Sequential mutation of a 73-residue minibinder against a bacterial pterin diphosphokinase

The target was 2-amino-4-hydroxy-6-hydroxymethyldihydropteridine diphosphokinase from Bacteria, and the binder was a minibinder of 73 residues.

Target sequence: MTRPVALALGSNQGARARALAAARREIARRLGEPVAVSRLYETDPLGGPPGQGRYLNQVVLLESAAPPEALLAAALAVEAGLGRARGERWGPRTIDIDLLLCGGEEREGAALSLPHPRLHERAFVLAPLAEVLPEWRHPRLGRTARDLLAACDRRGVRVWNGGRSPGGDGAGQRE

Starting binder sequence, the first template: RRAELERLLTPEDREALRTFRERYGDLDGPSFFAAAVGAIAFDRAAERGLPPPQPPPDLTPDELAEEYIRLLR

This is the structural model for those sequences.
């Protein structure tokens, strides 16, 4: 029985849009072709080390019956594989992939929480999520992704002016 | 049970599992264990040019981990 599954992708180092495109290809290979992909959003870093670059963020929407642990396994493998491209197996990652939701499922755990415990507080997640799944209702909060975005502080989050649809080429907008 | 499953991994795959625990925290619940060994299985299939693992649906986390380990052997 399939249900919507949303993955949040983020990158703040190097060729960010290329990393996100590579991640989308690897996600599709392992978990099936996405049914929707949001535009790219650029986000100011919130806290963290000084000198941190701006994030590009994107949400990928799948229809999947896979258990949450298998979805997480695939995400971890994609993160590791992209970091390993320079010969560092399981080394530092160049992309972050978070499992946001699986339909209306609730899961509480240190390694795996559904919906993602901070998604409703993060405009850089909610903006792309509401683009591709606006009517998704948070099972605990009872609000849709659209409504959660409307209530969220969006400062520092904007559509990236070089964003491309899935399978496109963002070469003209590289930093 | 998970300790028994870890002994079935190669030394290389056990090292990968240690790296996951260090990177993502020492989270030894059955869901994280299944996800971590699954990530290794996905990576191994990609290295070998094989299709990605597609375990049966509706497995518990422990059953899912067992399936991934079977694929790694």
């Amino acid at each position: 029985m399939t249900r919507p599954v949303a993955l949040a992708l983020g990158s703040n180092q190097g060729a960010r849009a290329r990393a996100l495109a590579a991640a989308r290809r690897e996600i599709a290979r392992r978990l099936g072709e996405p049914v929707a992909v949001s535009r790219l959003y650029e986000t100011d870093p919130l806290g963290g080390p000084p000198g941190q670059g701006r994030y590009l963020n994107q949400v990928v929407l799948l229809e999947s019956a896979a258990p949450p642990e298998a979805l997480l396994a695939a995400a971890l493998a994609v993160e590791a594989g992209l970091g390993r491209a320079r010969g560092e197996r399981w080394g530092p990652r160049t992309i972050d992939i978070d499992l946001l939701l699986c339909g209306g499922e609730e899961r509480e755990g240190a390694a795996l929480s559904l919906p993602h415990p901070r998604l409703h507080e993060r405009a850089f997640v909610l903006a792309p999520l509401a683009e591709v799944l606006p009517e998704w209702r948070h099972p605990r909060l009872g609000r849709t992704a659209r409504d959660l975005l409307a209530a969220c502080d969006r400062r520092g989050v904007r559509v990236w002016n070089g964003g491309r649809s899935p399978g496109g080429d963002g070469a003209g907008q590289r930093e | 049970r998970r300790a028994e499953l870890e002994r079935l991994l190669t030394p290389e795959d056990r090292e990968a599992l240690r790296t996951f625990r260090e990177r993502y925290g020492d989270l030894d619940g059955p869901s994280f264990f299944a996800a971590a060994v699954g990530a290794i299985a996905f990576d191994r299939a990609a290295e070998r040019g094989l299709p990605p693992p597609q375990p049966p649906p509706d497995l518990t986390p422990d059953e899912l981990a067992e399936e991934y380990i079977r694929l790694l052997r």

Every structure and every effect on binding described here was computed from models, not measured, and should be read as a prediction.

The first step was Y68F, in helix 4 of the binder. In the template, Tyr68 only grazed the target's Ala70 and Ala73. Consider Y68F on those terms: relative to the template, the predicted affinity of the binder for the target was raised. The mutation was kept, and the template carried Phe68 from here on. Phe68 packed against the target's Ala70, although binder residues Glu12, Leu27 and Phe42 each lost a contact elsewhere. A likely reason is that the ring, without its polar hydroxyl, was better suited to a small apolar alanine.

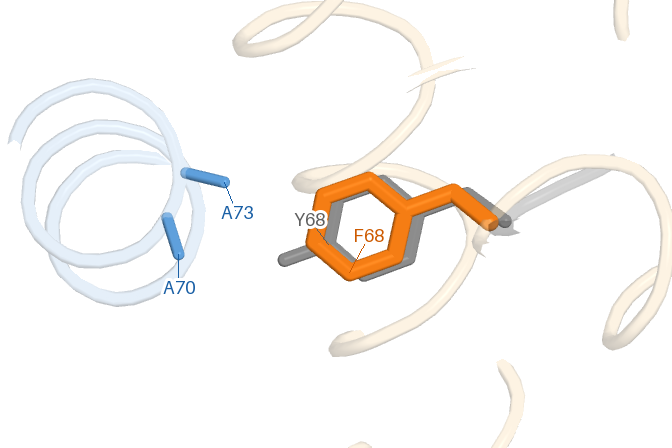
Close-up of Y68F, with the old side chain in gray, the new one in orange and the target's Ala70 and Ala73 in blue. Dashes in these pictures mark polar contacts in a single prediction; the text counts only contacts that most of the models share.

The second step was L64P, also in helix 4. Leu64 of the template lay against the target's Pro67, Glu69 and Ala70. With L64P introduced, the predicted affinity of the binder for the target fell sharply, and the template was unchanged. The model gave no reliable placement of this variant on the target, so no new contacts can be described. Proline is poorly tolerated within most helices, and a disturbed helix 4, together with the loss of the leucine side chain, probably accounts for the result.

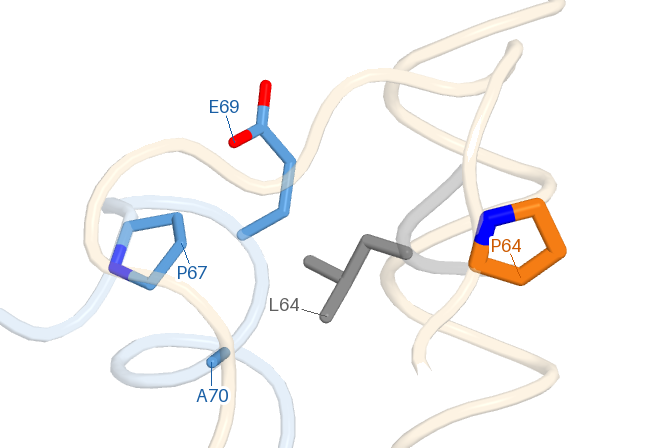
Close-up of L64P, laid onto the template's pose, with the target's Pro67, Glu69 and Ala70.

The third step was A39D, in helix 3. Ala39 packed on the target's Ala73, Leu76 and Trp90. When A39D was applied, contact with the target was predicted to weaken greatly, and the mutation was not kept. Asp39 still touched Leu76, and it gained a hydrogen bond to the backbone of Ala77 and a salt bridge with Arg89, both on the target. These polar gains apparently did not repay the cost of placing a charge among largely apolar neighbours.

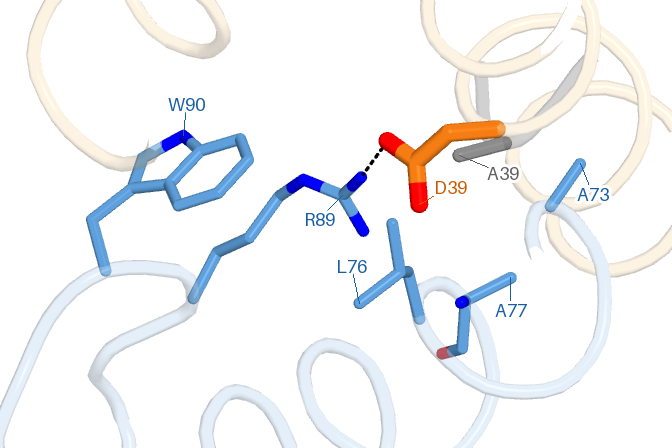
Close-up of A39D, with the target's Ala73, Leu76, Ala77, Arg89 and Trp90.

The fourth step was D43Y, in helix 3. Asp43 formed salt bridges with the target's Arg84 and Arg89 and also packed on Arg89 and Trp90. If D43Y were made, binding to the target would probably be left untouched, according to the prediction, and the template stayed as it was. Tyr43 gave up both salt bridges but packed on the target's Ala80, Gly81, Arg89 and Trp90, with a hydrogen bond to Arg84. In the same model, binder residues Glu12 and Glu47 formed salt bridges with Arg89 and Arg84 respectively. The aromatic contacts and these neighbouring acids may together have offset the lost charge.

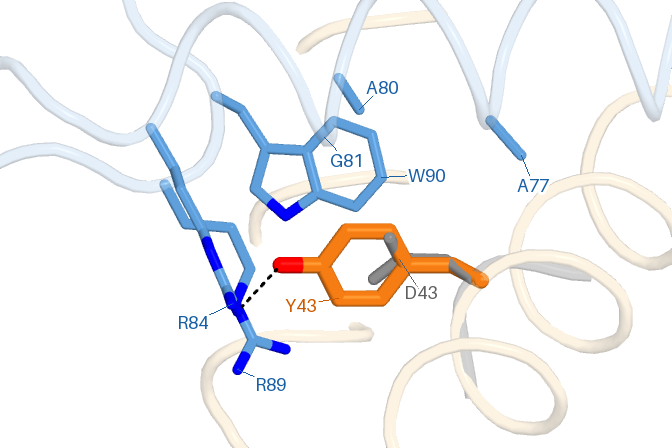
Close-up of D43Y, with the target's Ala77, Ala80, Gly81, Arg84, Arg89 and Trp90.

The fifth step was E47D, one of the more conservative changes, in helix 3. Glu47 held a salt bridge with the target's Arg89. With E47D assessed, the binder was predicted to perform like the template, which was retained. Asp47 formed salt bridges with both Arg84 and Arg89 of the target, while the binder's Thr19 and Ala39 lost their packing on Trp90. Since the negative charge was conserved, a small effect is unsurprising.

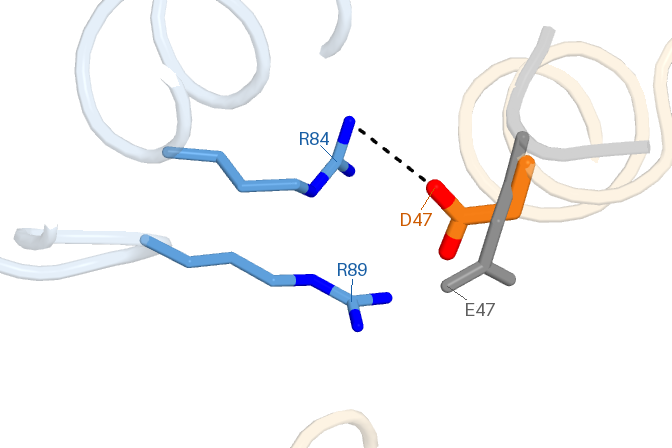
Close-up of E47D, with the target's Arg84 and Arg89.

The sixth step was P52E, in a loop of the binder. Pro52 packed on the target's Arg30. Once P52E was in the sequence, affinity was predicted to be lower, and the mutation was dropped. This was not evident from the contacts: Glu52 kept its packing on Arg30 and added salt bridges with the target's Arg29 and Arg30, and Glu12 gained one with Arg89. Only the packing of the binder's Thr19 on Trp90 was lost. The contacts therefore do not explain the decline.

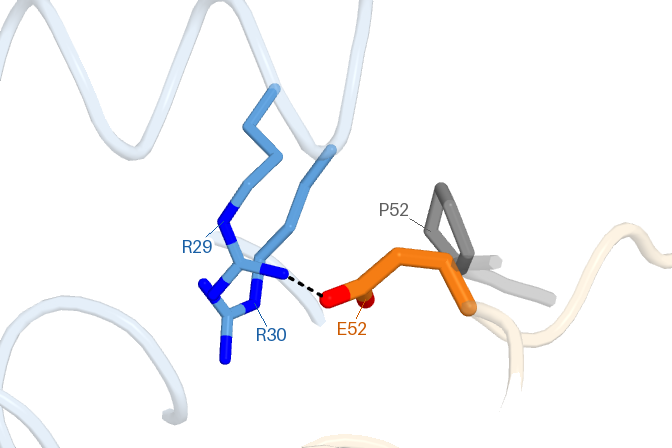
Close-up of P52E, with the target's Arg29 and Arg30.

The seventh step was P61N, in helix 4. Pro61 packed on the target's Glu69. Consider P61N against the template: the affinity of the binder for the target was predicted to be lowered, and Pro61 was retained. Asn61 still packed on Glu69 and added a hydrogen bond to it, but the binder's Leu64 lost its contact with Ala70. One possible reading is that the new polar contact was worth less than the apolar packing given up nearby.

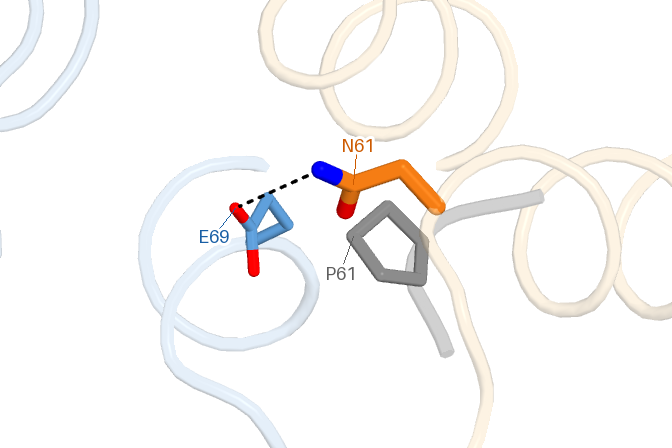
Close-up of P61N, with the target's Glu69.

The eighth step was D58G, in a loop. Asp58 made no lasting contact with the target. With D58G introduced, the predicted affinity of the binder held steady, and the template was not replaced. Gly58 made no lasting contact either. Elsewhere, the binder's Arg23 exchanged a hydrogen bond to the backbone of the target's Gly91 for a salt bridge with Glu79, and Thr19 and Phe20 lost their packing on Trp90. The lack of effect is consistent with a position lying outside the interface.

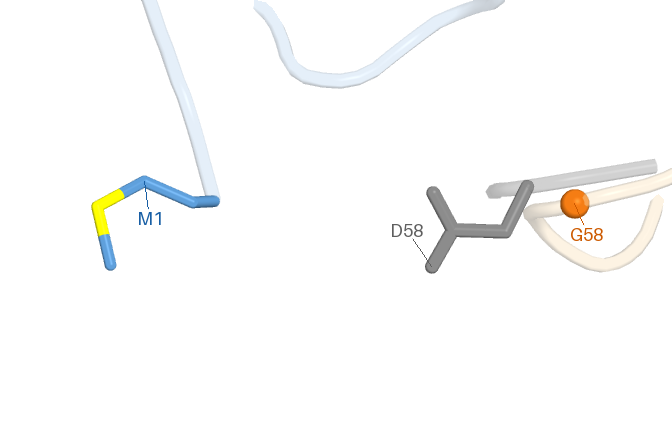
Close-up of D58G, with the target's Met1.

The ninth step returned to position 43 with D43E. The template's Asp43 bridged the target's Arg84 and Arg89 and packed on Arg89 and Trp90. When D43E was applied, contact with the target was predicted to persist at about the same strength, so Asp43 remained. Glu43 formed salt bridges with Arg30, Arg84 and Arg89 of the target and packed on Ala77, Ala80 and Trp90. The binder's Thr19 and Ala39, however, lost their contacts with Trp90. The longer acid kept the favourable charge, and its wider reach may have been balanced by those losses.

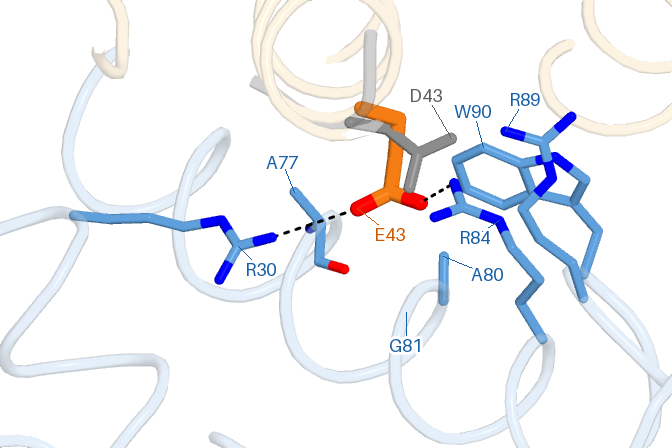
Close-up of D43E, with the target's Arg30, Ala77, Ala80, Gly81, Arg84, Arg89 and Trp90.

The tenth step was F20E, in helix 2. Phe20 packed on the target's Leu76 and Trp90. If F20E were made, binding to the target would probably be badly compromised, the prediction indicated, and the template was kept. Glu20 made only slight contact with Leu76 and none with Trp90, and the binder's Thr19 and Ala39 also came away from Trp90. Replacing an aromatic, apolar side chain with a charged one probably removed packing that the glutamate could not restore.

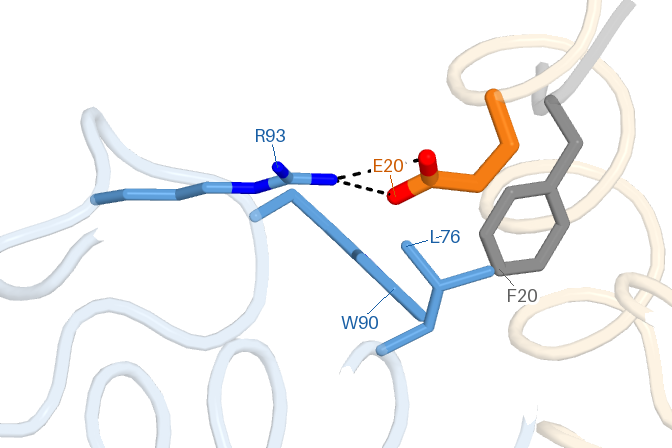
Close-up of F20E, with the target's Leu76, Trp90 and Arg93.

The eleventh step was G38E, in helix 3. Gly38 came only lightly into contact with the target's Ala73. With G38E assessed, the binder was predicted to underperform the template by a wide margin, and Gly38 stayed. The variant could not be placed on the target with confidence, which leaves its contacts unknown. Glycine has no side chain, so a plausible cause is that a large, charged one did not fit where the helix ran close to the target.

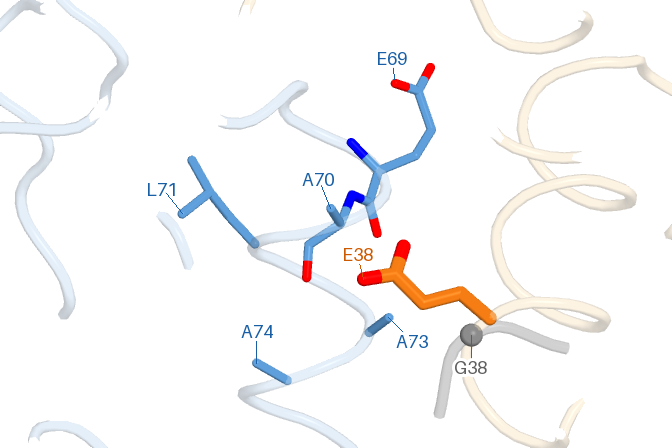
Close-up of G38E, laid onto the template's pose, with the target's Glu69, Ala70, Leu71, Ala73 and Ala74.

The twelfth step was S31N, in helix 3. Ser31 made a hydrogen bond to the target's Glu69 and packed on it. Once S31N was in the sequence, affinity was predicted to be much lower, and the mutation was not carried forward. Asn31 still packed on Glu69 but without the hydrogen bond, and the binder's Leu64 lost its contacts with Pro67 and Ala70. The loss of that hydrogen bond probably contributed, along with the weaker packing of Leu64.

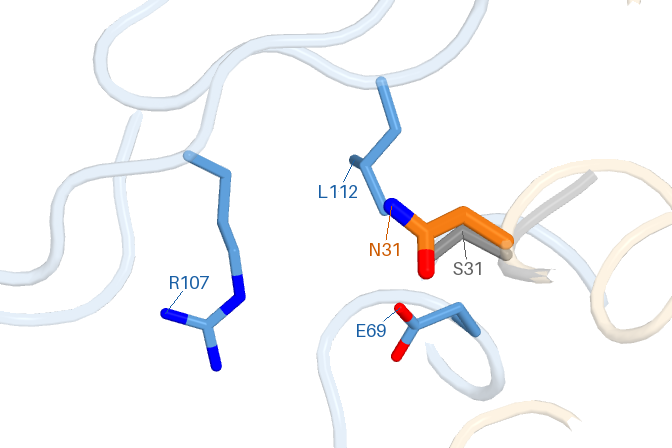
Close-up of S31N, with the target's Glu69, Arg107 and Leu112.

The thirteenth step tried the same position again, with S31T. The template's Ser31 had the same hydrogen bond to, and packing on, the target's Glu69. Consider S31T: relative to the template, the predicted affinity was neither raised nor lowered to any clear extent, and Ser31 was kept. Thr31 preserved both interactions with Glu69 and added packing on Leu112 of the target. Threonine shares serine's hydroxyl group, which may be why it was tolerated where asparagine was not.

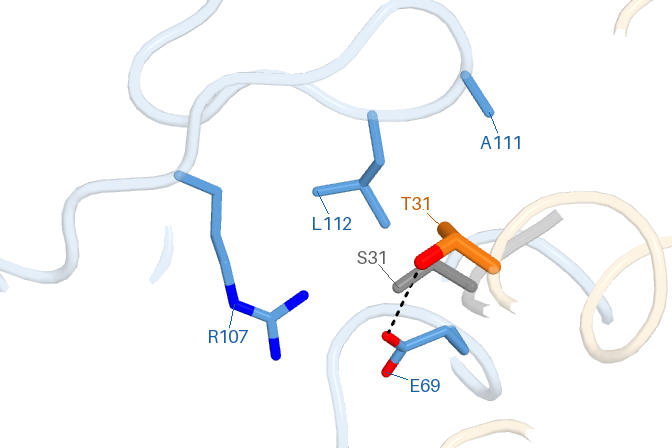
Close-up of S31T, with the target's Glu69, Arg107, Ala111 and Leu112.

The fourteenth step was A34L, in helix 3. Ala34 packed on the target's Glu69. With A34L introduced, the predicted affinity of the binder for the target fell steeply, and the template was again retained. Leu34 also packed on Glu69, but the binder's Leu64 lost its contacts with both Glu69 and Ala70. The bulkier side chain may have crowded this part of the interface and cost helix 4 its hold there.

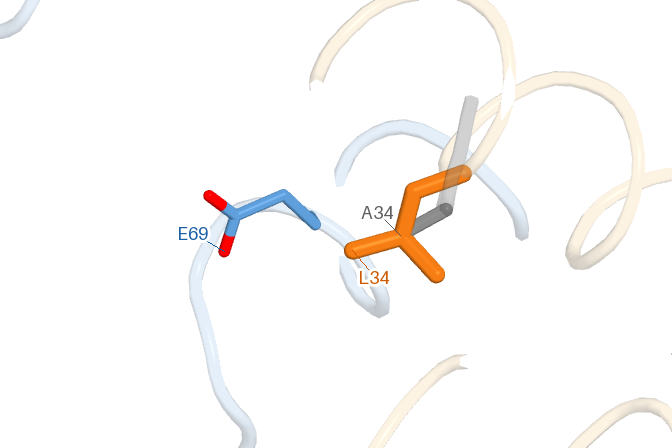
Close-up of A34L, with the target's Glu69.

The fifteenth step was F42I, in helix 3. Phe42 packed on the target's Arg30, Ala73 and Ala74. When F42I was applied, contact with the target was predicted to weaken, and Phe42 stayed in the template. Ile42 kept all three contacts and added Ala77, yet the binder's Leu64 lost Pro67 and Phe68 lost Ala70. The smaller, non-aromatic side chain may have filled the space less well, though its own contacts do not show this.

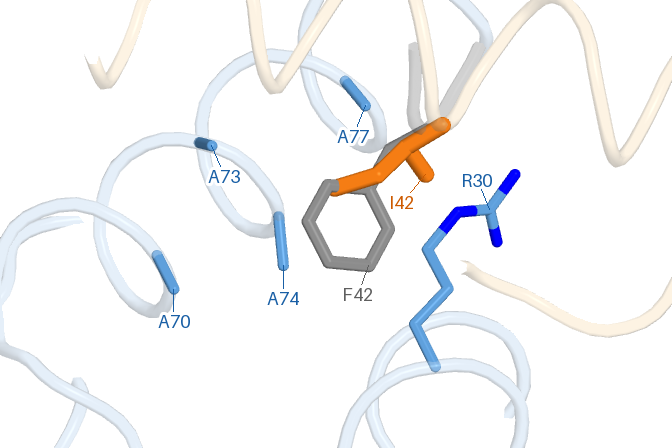
Close-up of F42I, with the target's Arg30, Ala70, Ala73, Ala74 and Ala77.

The sixteenth step was A35I, in helix 3. Ala35 packed on the target's Leu72. If A35I were made, binding to the target would probably be improved, according to the prediction, and the mutation was accepted into the template. Ile35 packed on Glu69, Leu72 and Ala111 of the target, and the binder's Leu27 gained Ala111, while Ala39 lost Leu76. The larger apolar side chain probably buried more of the surface around Leu72 and Ala111.

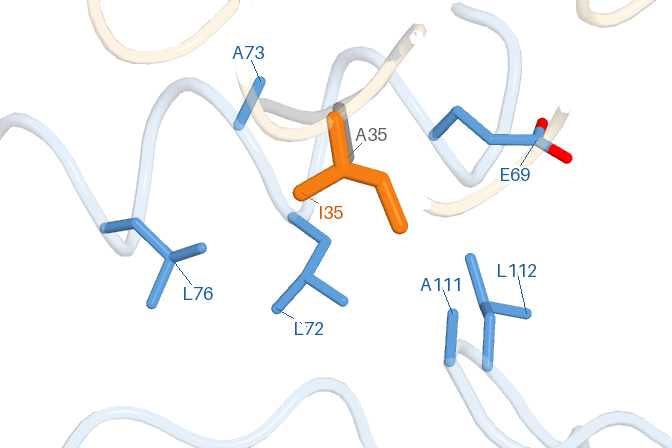
Close-up of A35I, with the target's Glu69, Leu72, Ala73, Leu76, Ala111 and Leu112.

That was the last step. The best design overall was therefore the starting sequence with Y68F/A35I, predicted to bind better than the start.

Final binder sequence: RRAELERLLTPEDREALRTFRERYGDLDGPSFFAIAVGAIAFDRAAERGLPPPQPPPDLTPDELAEEFIRLLR

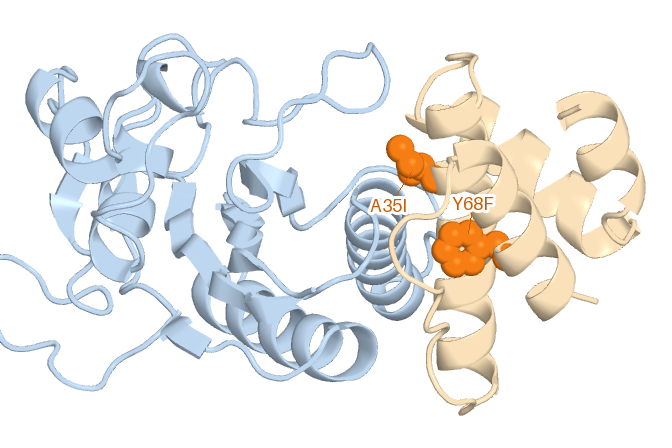
The whole final complex, with the target in pale blue, the binder in pale orange and the side chains that differ from the start as orange spheres.

Taken together, the predictions favored a binder that meets this target with an apolar core edged by acids. Helix 3 carried much of the interface. Position 35 favored a larger apolar side chain, isoleucine over alanine, against the target's Leu72 and Ala111, and position 42 favored phenylalanine over isoleucine. More bulk was not favored everywhere, since position 34 preferred alanine to leucine. Position 31 appeared to need a small hydroxyl side chain, serine or threonine, facing the target's Glu69. In helix 2, position 20 favored phenylalanine against Leu76 and Trp90. In helix 4, leucine was favored at 64 and phenylalanine at 68, near Ala70.

Beside the target's Arg84 and Arg89, an acid suited positions 43 and 47, though tyrosine did equally well at 43. Position 58 tolerated the one change tried. The predictions advised against acids at 20, 38 and 39, proline at 64, and replacement of the prolines at 52 and 61 by the residues tried. Position 52 also carried a caution: new salt bridges did not ensure stronger predicted binding. Leu27 and Phe32 also touched the target in the final model, but neither was varied, so their preferences remain open.